# Designing an antibody against sulfur carrier protein ThiS

The target is sulfur carrier protein ThiS: MNVTINGATRDVPEDLTVQKLVEHLGLGGGPVAVEINREIVPRAEHPTRKVAGGDVIEIVHFVGGG

The starting antibody Fv, with its heavy chain (HC) and light chain (LC) each numbered sequentially, is: VH: QVQLVQSGAEVKKPGSSVKVSCKASGGSVSSYVISWVRQAPGQGLEWMGWIFRAIDATNYAQKFQGRVIITADESSNTAYMELNSLKSEDTAVYYCAKTRYVKVEGHPTLVVLVIDIWGQGTMVTVSS VL: DIVLTQTPLSLPVSLGDQASISCRSSQSLSEIYGKDLVHWYLQKPGQSPKLLIYKGSNRYSGVPDRFSGSGSGTDFTLKISRVEAEDLGVYFCSQLDENLRHTFGAGTKLELK

The predicted pose of the binder on its target:
Amino acid sequence: MNVTINGATRDVPEDLTVQKLVEHLGLGGGPVAVEINREIVPRAEHPTRKVAGGDVIEIVHFVGGG
Amino acid sequence: QVQLVQSGAEVKKPGSSVKVSCKASGGSVSSYVISWVRQAPGQGLEWMGWIFRAIDATNYAQKFQGRVIITADESSNTAYMELNSLKSEDTAVYYCAKTRYVKVEGHPTLVVLVIDIWGQGTMVTVSS
Amino acid sequence: DIVLTQTPLSLPVSLGDQASISCRSSQSLSEIYGKDLVHWYLQKPGQSPKLLIYKGSNRYSGVPDRFSGSGSGTDFTLKISRVEAEDLGVYFCSQLDENLRHTFGAGTKLELK
Repeated sequence: MNVTINGATRDVPEDLTVQKLVEHLGLGGGPVAVEINREIVPRAEHPTRKVAGGDVIEIVHFVGGG
Repeated sequence: QVQLVQSGAEVKKPGSSVKVSCKASGGSVSSYVISWVRQAPGQGLEWMGWIFRAIDATNYAQKFQGRVIITADESSNTAYMELNSLKSEDTAVYYCAKTRYVKVEGHPTLVVLVIDIWGQGTMVTVSS
Repeated sequence: DIVLTQTPLSLPVSLGDQASISCRSSQSLSEIYGKDLVHWYLQKPGQSPKLLIYKGSNRYSGVPDRFSGSGSGTDFTLKISRVEAEDLGVYFCSQLDENLRHTFGAGTKLELK
């Protein structure tokens, strides 16, 4: 399915939760903030919240590269 | 639209603790970063820590690590700052503040924090 | 730990003057962050601080265009092209470290001569 992640269109596997999307992108090594369509997705919802085709997703790492 | 209303002034004895509340309106306390900053009388601003409840993240200034506890309660839409083992030098106005994360120019995932809306402040006086 | 040094600590002005306030950081941050870590606040007498400039040069909503921020490396400047009475108060710079911890400068009091 096609989604927009951090301003770039990507083709990702079907039937992903937010948690699995973060893992698929290799960003699971610390706290991230995830927005879908400009709404924050609480971390408690990451394991159950599904990603849909056409979603606009922002993923930011909350601790800098240090 | 977002407003932060803090609990009233407190007078405390050395060795005790204080817990200041910060009630948000016009938005959810979990949806943004809440920072805590204090100002001793006649002095500058001193950052204490922040919480981002939506991602279960907290960060404390090294000076306060082990003495400060910052929490947020989604059901009451209120953030709290608890400072333990109070000393006279902890006499200050304590502010909570809504804080936004904003992307670093030209970087896909790095952010900076910007404190944009401040509560009215809570005076905490520590005296024998 | 980052130390921010503001100069001057007191800046007496006449209304209509240009004012310039300096903030110097003890650490040069990487090319990636630049001025994005630096913010400016105004605290008027008896009030909470308010955001003026964020990420070095961006004016916050409602801030007049007579305020400008600039700088690079360790040296950052806030300028007011024509001081008005409502601009009087204490100006603070702030900087983030790589772990998103804040440091504030000691403040610069802008006051009438």

All structures and outcomes here come from computer predictions rather than measurements.

## HC Ile55Leu and LC Asn99Thr

Problem: With the starting design as the parent sequence, what do HC Ile55Leu (CDR-H2) and LC Asn99Thr (CDR-L3) do?

Solution: The mutant underperforms in silico and is dropped. HC Ile55 packs against target Val32, Ala33 and Phe62, while LC Asn99 grazes target Val63. The mutant cannot be placed reliably. Isoleucine's shape may suit that hydrophobic patch, but either mutation could be responsible.

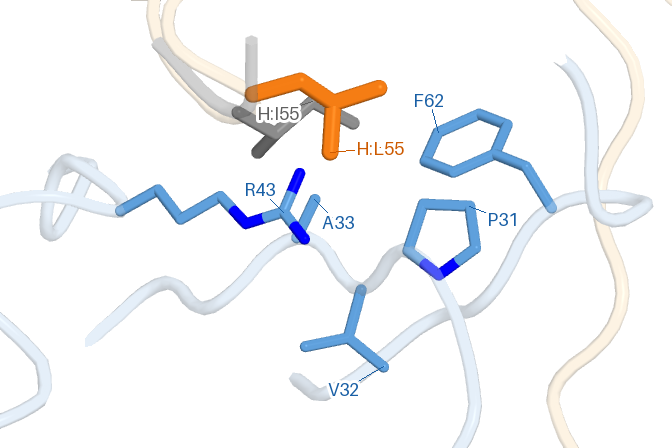
HC Ile55Leu near target Val32, Ala33 and Phe62, with the old side chain gray, the new one orange and the target blue. Throughout, dashed lines are the polar contacts of just the one model drawn; the text counts only contacts that most of the models share.

## HC Phe52Tyr and LC Glu98Tyr

Problem: How do tyrosines fare in CDR-H2 and CDR-L3, as HC Phe52Tyr and LC Glu98Tyr?

Solution: They underperform the parent sequence in silico, so it stays. HC Tyr52 keeps phenylalanine's packing on target Ile40 and Phe62, and LC Tyr98 brushes target Val63 where glutamate had no steady partner. These contacts do not explain the decline.

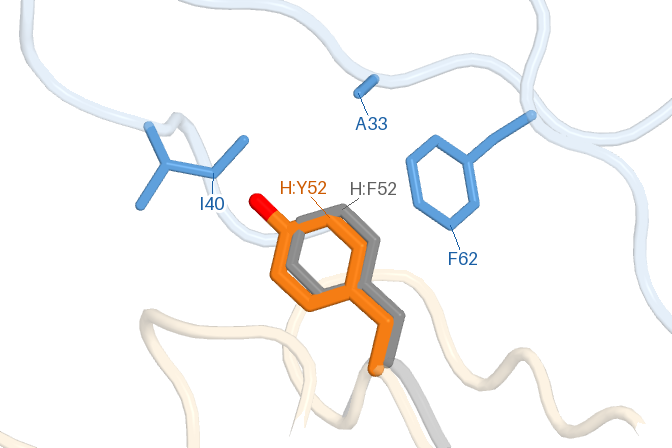
HC Phe52Tyr beside target Ala33, Ile40 and Phe62.

## HC Ile55Gly and HC Tyr101Glu

Problem: What follows from HC Ile55Gly (CDR-H2) with HC Tyr101Glu (CDR-H3)?

Solution: The mutant underperforms badly in silico and is discarded. HC Tyr101 hydrogen-bonds to target Glu35 and packs on target Val60 and Phe62. No dependable pose emerges, but glutamate could repel that acidic partner, while glycine removes the hydrophobic side chain of HC Ile55.

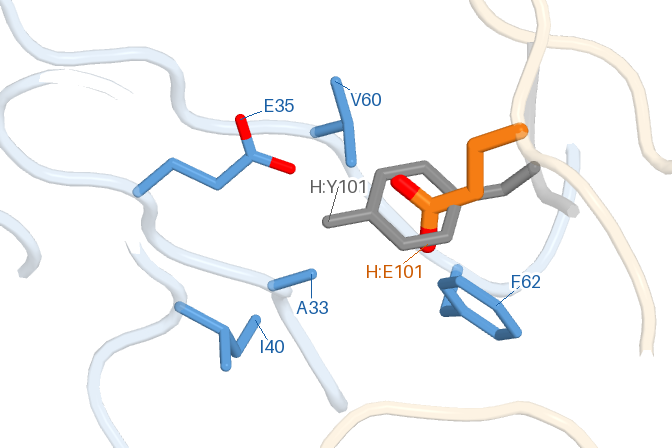
HC Tyr101Glu, laid onto the parent's pose, near target Glu35, Val60 and Phe62.

## HC Leu110Phe and LC Asn99Gln

Problem: Do larger side chains, HC Leu110Phe (CDR-H3) and LC Asn99Gln, matter?

Solution: The mutant performs about the same in silico, and the parent sequence remains. Neither residue at HC 110 holds a target contact, and LC 99 trades a light touch on target Val63 for one on target Gly64 and Gly65. HC Tyr101 adds packing on target Glu35. Both mutated positions appear peripheral.

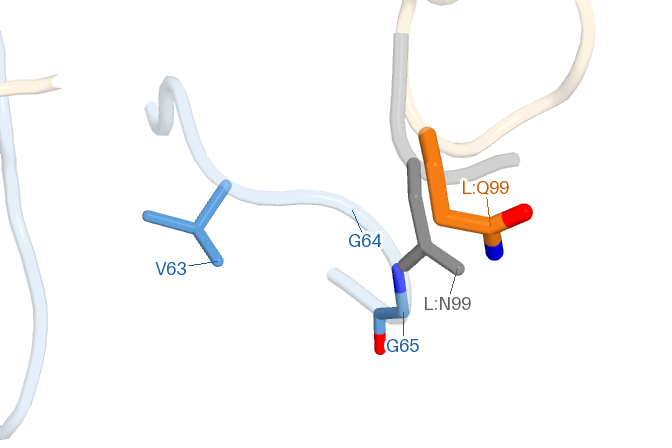
LC Asn99Gln beside target Val63, Gly64 and Gly65.

## HC Lys103Pro and HC Leu110Ile

Problem: How does CDR-H3 respond to HC Lys103Pro and HC Leu110Ile?

Solution: This pair underperforms in silico and is left behind. HC Lys103 forms a salt bridge with target Glu58, whereas HC Leu110 has no stable partner. The mutant's pose is uncertain, but proline cannot supply the charge and may distort the loop, making it the likelier cause.

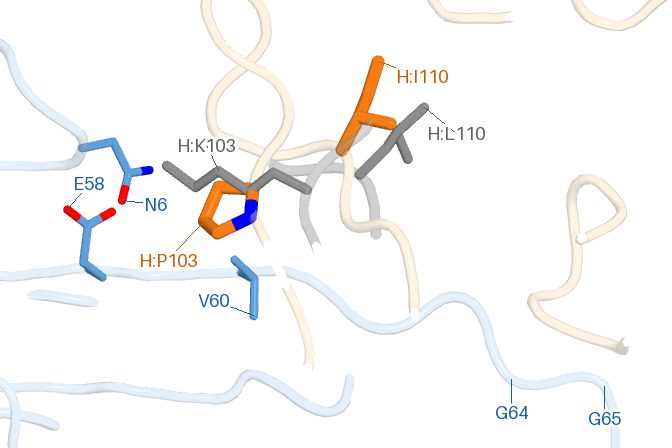
HC Lys103Pro and HC Leu110Ile with target Asn6, Glu58 and Val60.

## HC Phe52Trp and LC Leu100Val

Problem: What happens with a larger ring, HC Phe52Trp, and a shorter CDR-L3 side chain, LC Leu100Val?

Solution: The mutant underperforms in silico and is not kept. HC Trp52 retains target Phe62 but exchanges target Ile40 for Ala33 and Val60. LC Val100 packs on target Phe62, which leucine only grazed. The pose shifts, adding contacts with target Pro31, His61 and Val63, but HC Tyr101 loses its hydrogen bond to target Glu35 and its packing on Phe62. Those losses may outweigh the gains.

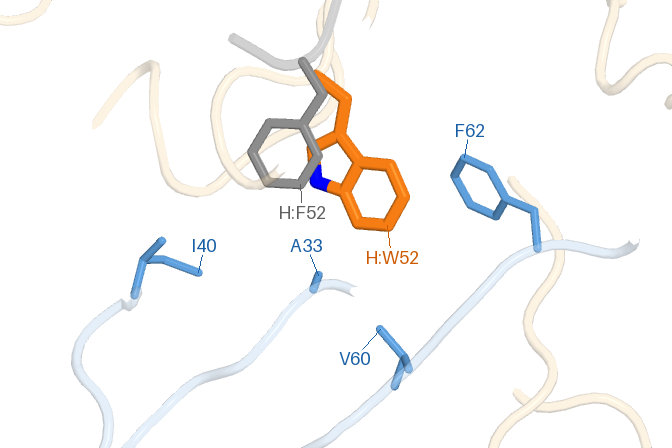
HC Phe52Trp among target Ala33, Ile40, Val60 and Phe62.

## HC Thr109Tyr and HC Val111Pro

Problem: What do HC Thr109Tyr and HC Val111Pro do in CDR-H3?

Solution: Together they outperform in silico, becoming the new parent sequence. HC Tyr109 preserves threonine's backbone hydrogen bond with target His61, adds packing on target Leu27 and Ile59, and hydrogen-bonds to target Arg10. HC Pro111 keeps valine's contact with target Val60 but loses Phe62. CDR-H2 also gains packing on target Pro31 and Ala33. The ring plausibly covers hydrophobic surface while proline stiffens the loop, though their contributions cannot be separated.

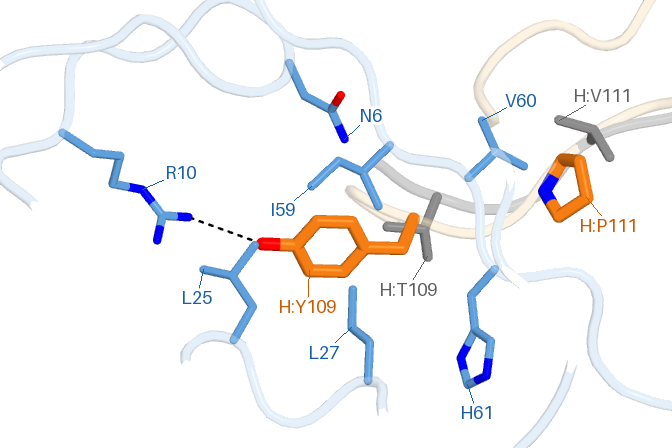
HC Thr109Tyr and HC Val111Pro near target Arg10, Leu27, Ile59, Val60 and His61.

## LC Leu37Ser and LC Leu100Phe

Problem: How do LC Leu37Ser (CDR-L1) and LC Leu100Phe compare with the updated parent sequence?

Solution: The mutant outperforms it in silico, and both mutations carry forward. LC Leu100 now rests on target Phe62, and phenylalanine extends that packing to target Val63 and Gly64. HC Pro111 gains target Phe62 as HC Val33 loses it. LC 37 makes no steady target contact before or after, so the broader ring is the likelier contributor.

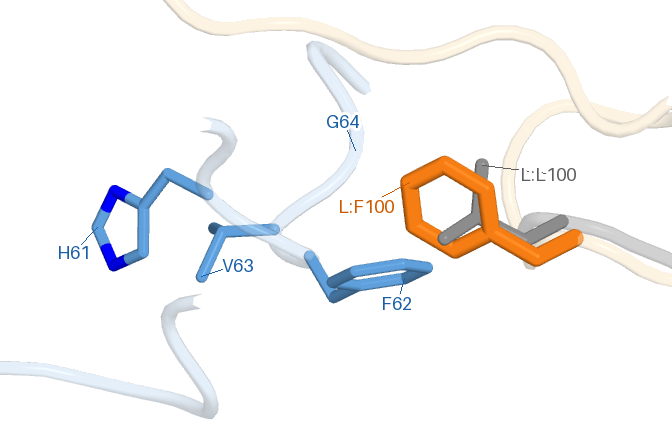
LC Leu100Phe beside target Phe62, Val63 and Gly64.

## HC Val33Ile and HC Asp56Glu

Problem: What comes of adding a carbon at each of two sites, HC Val33Ile (CDR-H1) and HC Asp56Glu (CDR-H2)?

Solution: The result outperforms in silico and takes over as the parent sequence. HC Ile33 reaches target Phe62, which valine no longer did. HC Glu56 packs against target Arg43, which aspartate merely brushed. Extra reach may help at both sites, and the charges are complementary, although no salt bridge is modelled.

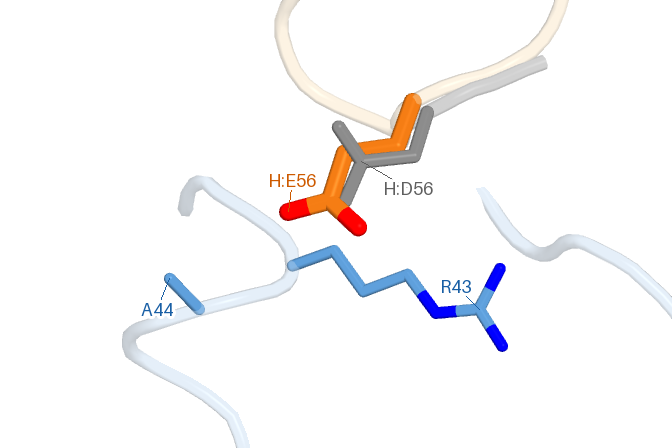
HC Asp56Glu beside target Arg43 and Ala44.

## HC Phe52Leu and HC Tyr109Arg

Problem: What if two aromatic rings are replaced, through HC Phe52Leu and HC Tyr109Arg?

Solution: The mutant underperforms by a wide margin in silico and is rejected. In the parent sequence, HC Phe52 packs on target Ala33 and Phe62, and HC Tyr109 on target Asn6, Leu27 and Ile59. No reliable pose is found, but leucine offers less surface and arginine brings charge to a largely nonpolar patch.

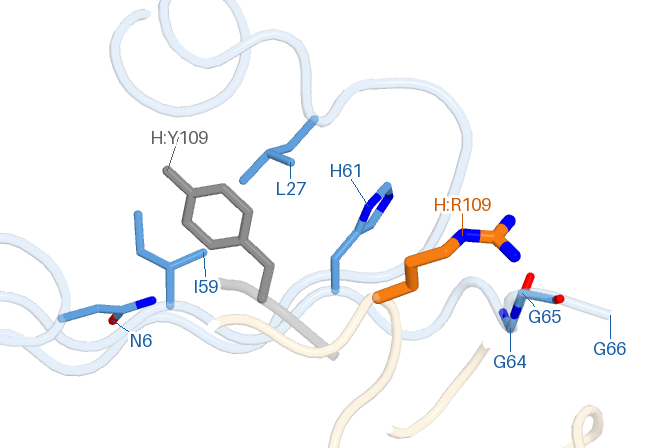
HC Tyr109Arg, laid onto the parent's pose, near target Asn6, Leu27, Ile59 and His61.

## HC Pro108Met and HC Tyr109Lys

Problem: How do flexible side chains fare in CDR-H3, with HC Pro108Met and HC Tyr109Lys?

Solution: They underperform severely in silico, leaving the parent sequence unchanged. The backbone hydrogen bond from HC Pro108 to target Asn6 disappears, as do the packing of HC Tyr109 and its backbone bond with target His61. Neither replacement holds the target, suggesting this stretch comes loose. Added packing by HC Phe52 on target Ile40 and HC Tyr101 on target Phe62 does not compensate.

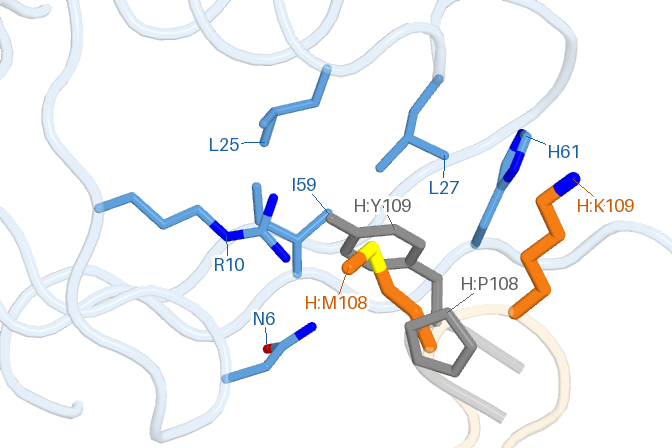
HC Tyr109Lys and HC Pro108Met near target Asn6, Leu27, Ile59 and His61.

## HC Tyr101Phe and HC Tyr109Ile

Problem: Can purely hydrophobic residues stand in for tyrosine, as HC Tyr101Phe and HC Tyr109Ile?

Solution: In silico, the mutant underperforms heavily and is set aside. Its placement is uncertain. Phenylalanine lacks the hydroxyl with which HC Tyr101 bonds to target Glu35, and isoleucine may not span target Asn6, Leu27 and Ile59 as HC Tyr109 does. Either loss could matter.

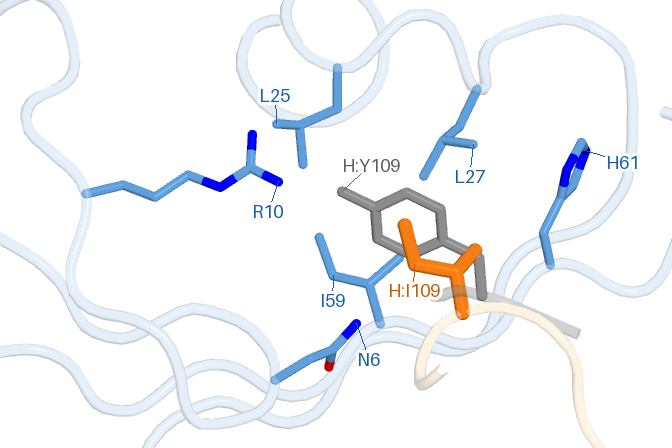
HC Tyr109Ile near target Asn6, Leu27, Ile59 and His61.

## HC Trp50Tyr and HC Leu113Ile

Problem: What is the effect of the conservative mutations HC Trp50Tyr (CDR-H2) and HC Leu113Ile (CDR-H3)?

Solution: They sharply underperform in silico, and neither is retained. Both original residues pack on target Phe62. HC Ile113 still does, and HC Tyr101 joins it, but HC Tyr50 only skims the ring. Losing tryptophan's broad face may loosen this pocket, although isoleucine's different branching could also contribute.

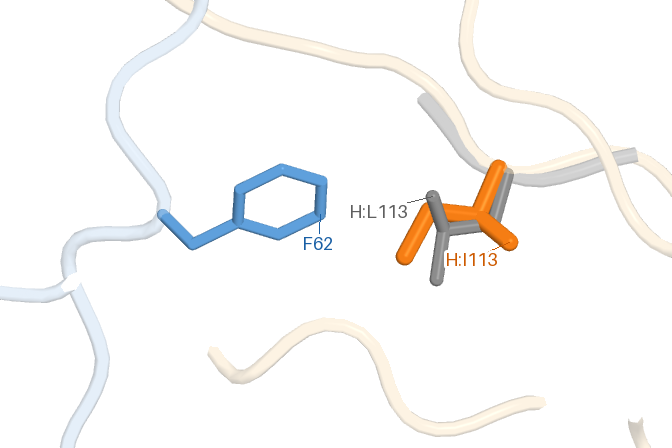
HC Leu113Ile beside target Phe62.

## HC Tyr109Thr and HC Asp116Glu

Problem: What happens when HC Tyr109Thr restores a starting residue alongside HC Asp116Glu (CDR-H3)?

Solution: The parent sequence outperforms this mutant in silico and stays. HC Thr109 keeps the backbone bond with target His61 and packing on Leu27, but misses target Asn6 and Ile59. HC 116 has no steady target contact in either form, which points toward the missing ring.

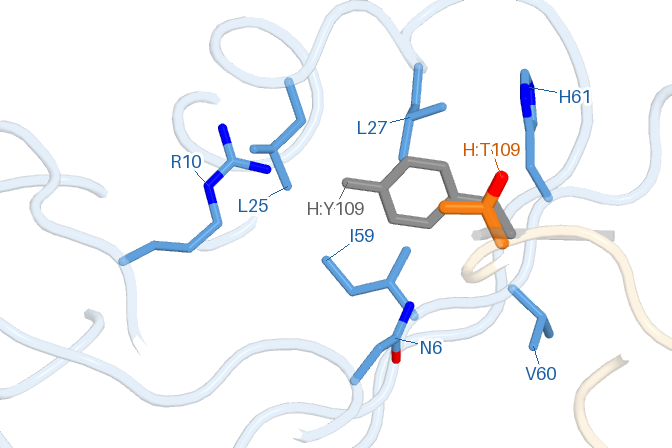
HC Tyr109Thr near target Asn6, Leu27, Ile59 and His61.

## HC Tyr109Thr and LC Phe100Leu

Problem: How does the double reversion HC Tyr109Thr and LC Phe100Leu fare?

Solution: It underperforms in silico and is not adopted. HC Thr109 retains only the backbone bond with target His61, and LC Leu100 keeps target Phe62 but loses Val63. HC Pro108 trades its hydrogen bond to target Asn6 for packing. HC Phe52 and Tyr101 gain packing on target Ile40 and Phe62 respectively, apparently too little to replace the rings.

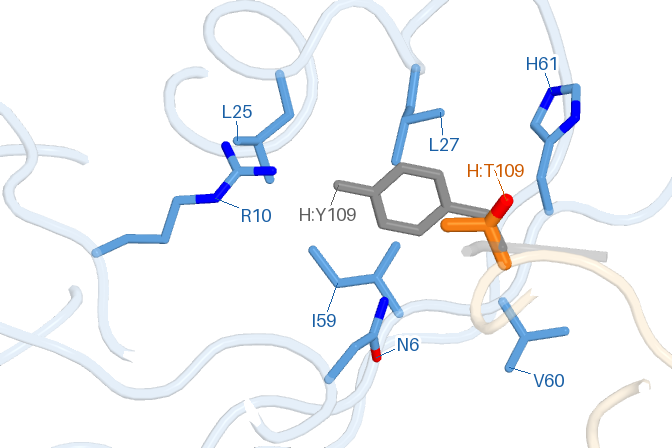
HC Tyr109Thr with target Asn6, Leu27, Ile59 and His61.

## What ThiS wants from a binder

The best design carries HC Val33Ile, Asp56Glu, Thr109Tyr and Val111Pro with LC Leu37Ser and Leu100Phe. It far outperforms the start in silico, with moderate confidence in its predicted interface.

Its sequence is: VH: QVQLVQSGAEVKKPGSSVKVSCKASGGSVSSYIISWVRQAPGQGLEWMGWIFRAIEATNYAQKFQGRVIITADESSNTAYMELNSLKSEDTAVYYCAKTRYVKVEGHPYLPVLVIDIWGQGTMVTVSS VL: DIVLTQTPLSLPVSLGDQASISCRSSQSLSEIYGKDSVHWYLQKPGQSPKLLIYKGSNRYSGVPDRFSGSGSGTDFTLKISRVEAEDLGVYFCSQLDENFRHTFGAGTKLELK

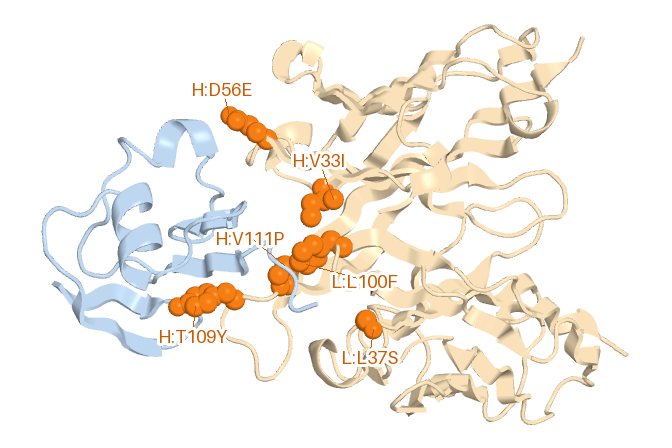
The final complex, with the target pale blue, the binder pale orange and side chains that differ from the start as orange spheres.

The predictions favor a hydrophobic enclosure for target Phe62, built from HC Ile33, Trp50, Phe52, Ile55, Pro111 and Leu113 and LC Phe100. They also favor tyrosine at HC 109, covering target Asn6, Leu27 and Ile59 while its backbone pairs with target His61.

Around this core, the preferred polar partners are HC Tyr101 for target Glu35, HC Lys103 for target Glu58 and HC Glu56 for target Arg43. The backbones of HC Ala54 and Pro108 bond to target Arg43 and Asn6 respectively.

Because mutations come in pairs, individual roles remain inferences. With that limit, the predictions argue against charged or smaller residues at HC 109, losing the HC 101 hydroxyl or HC 103 charge, and even conservative swaps at HC 50, 52, 55 and 113.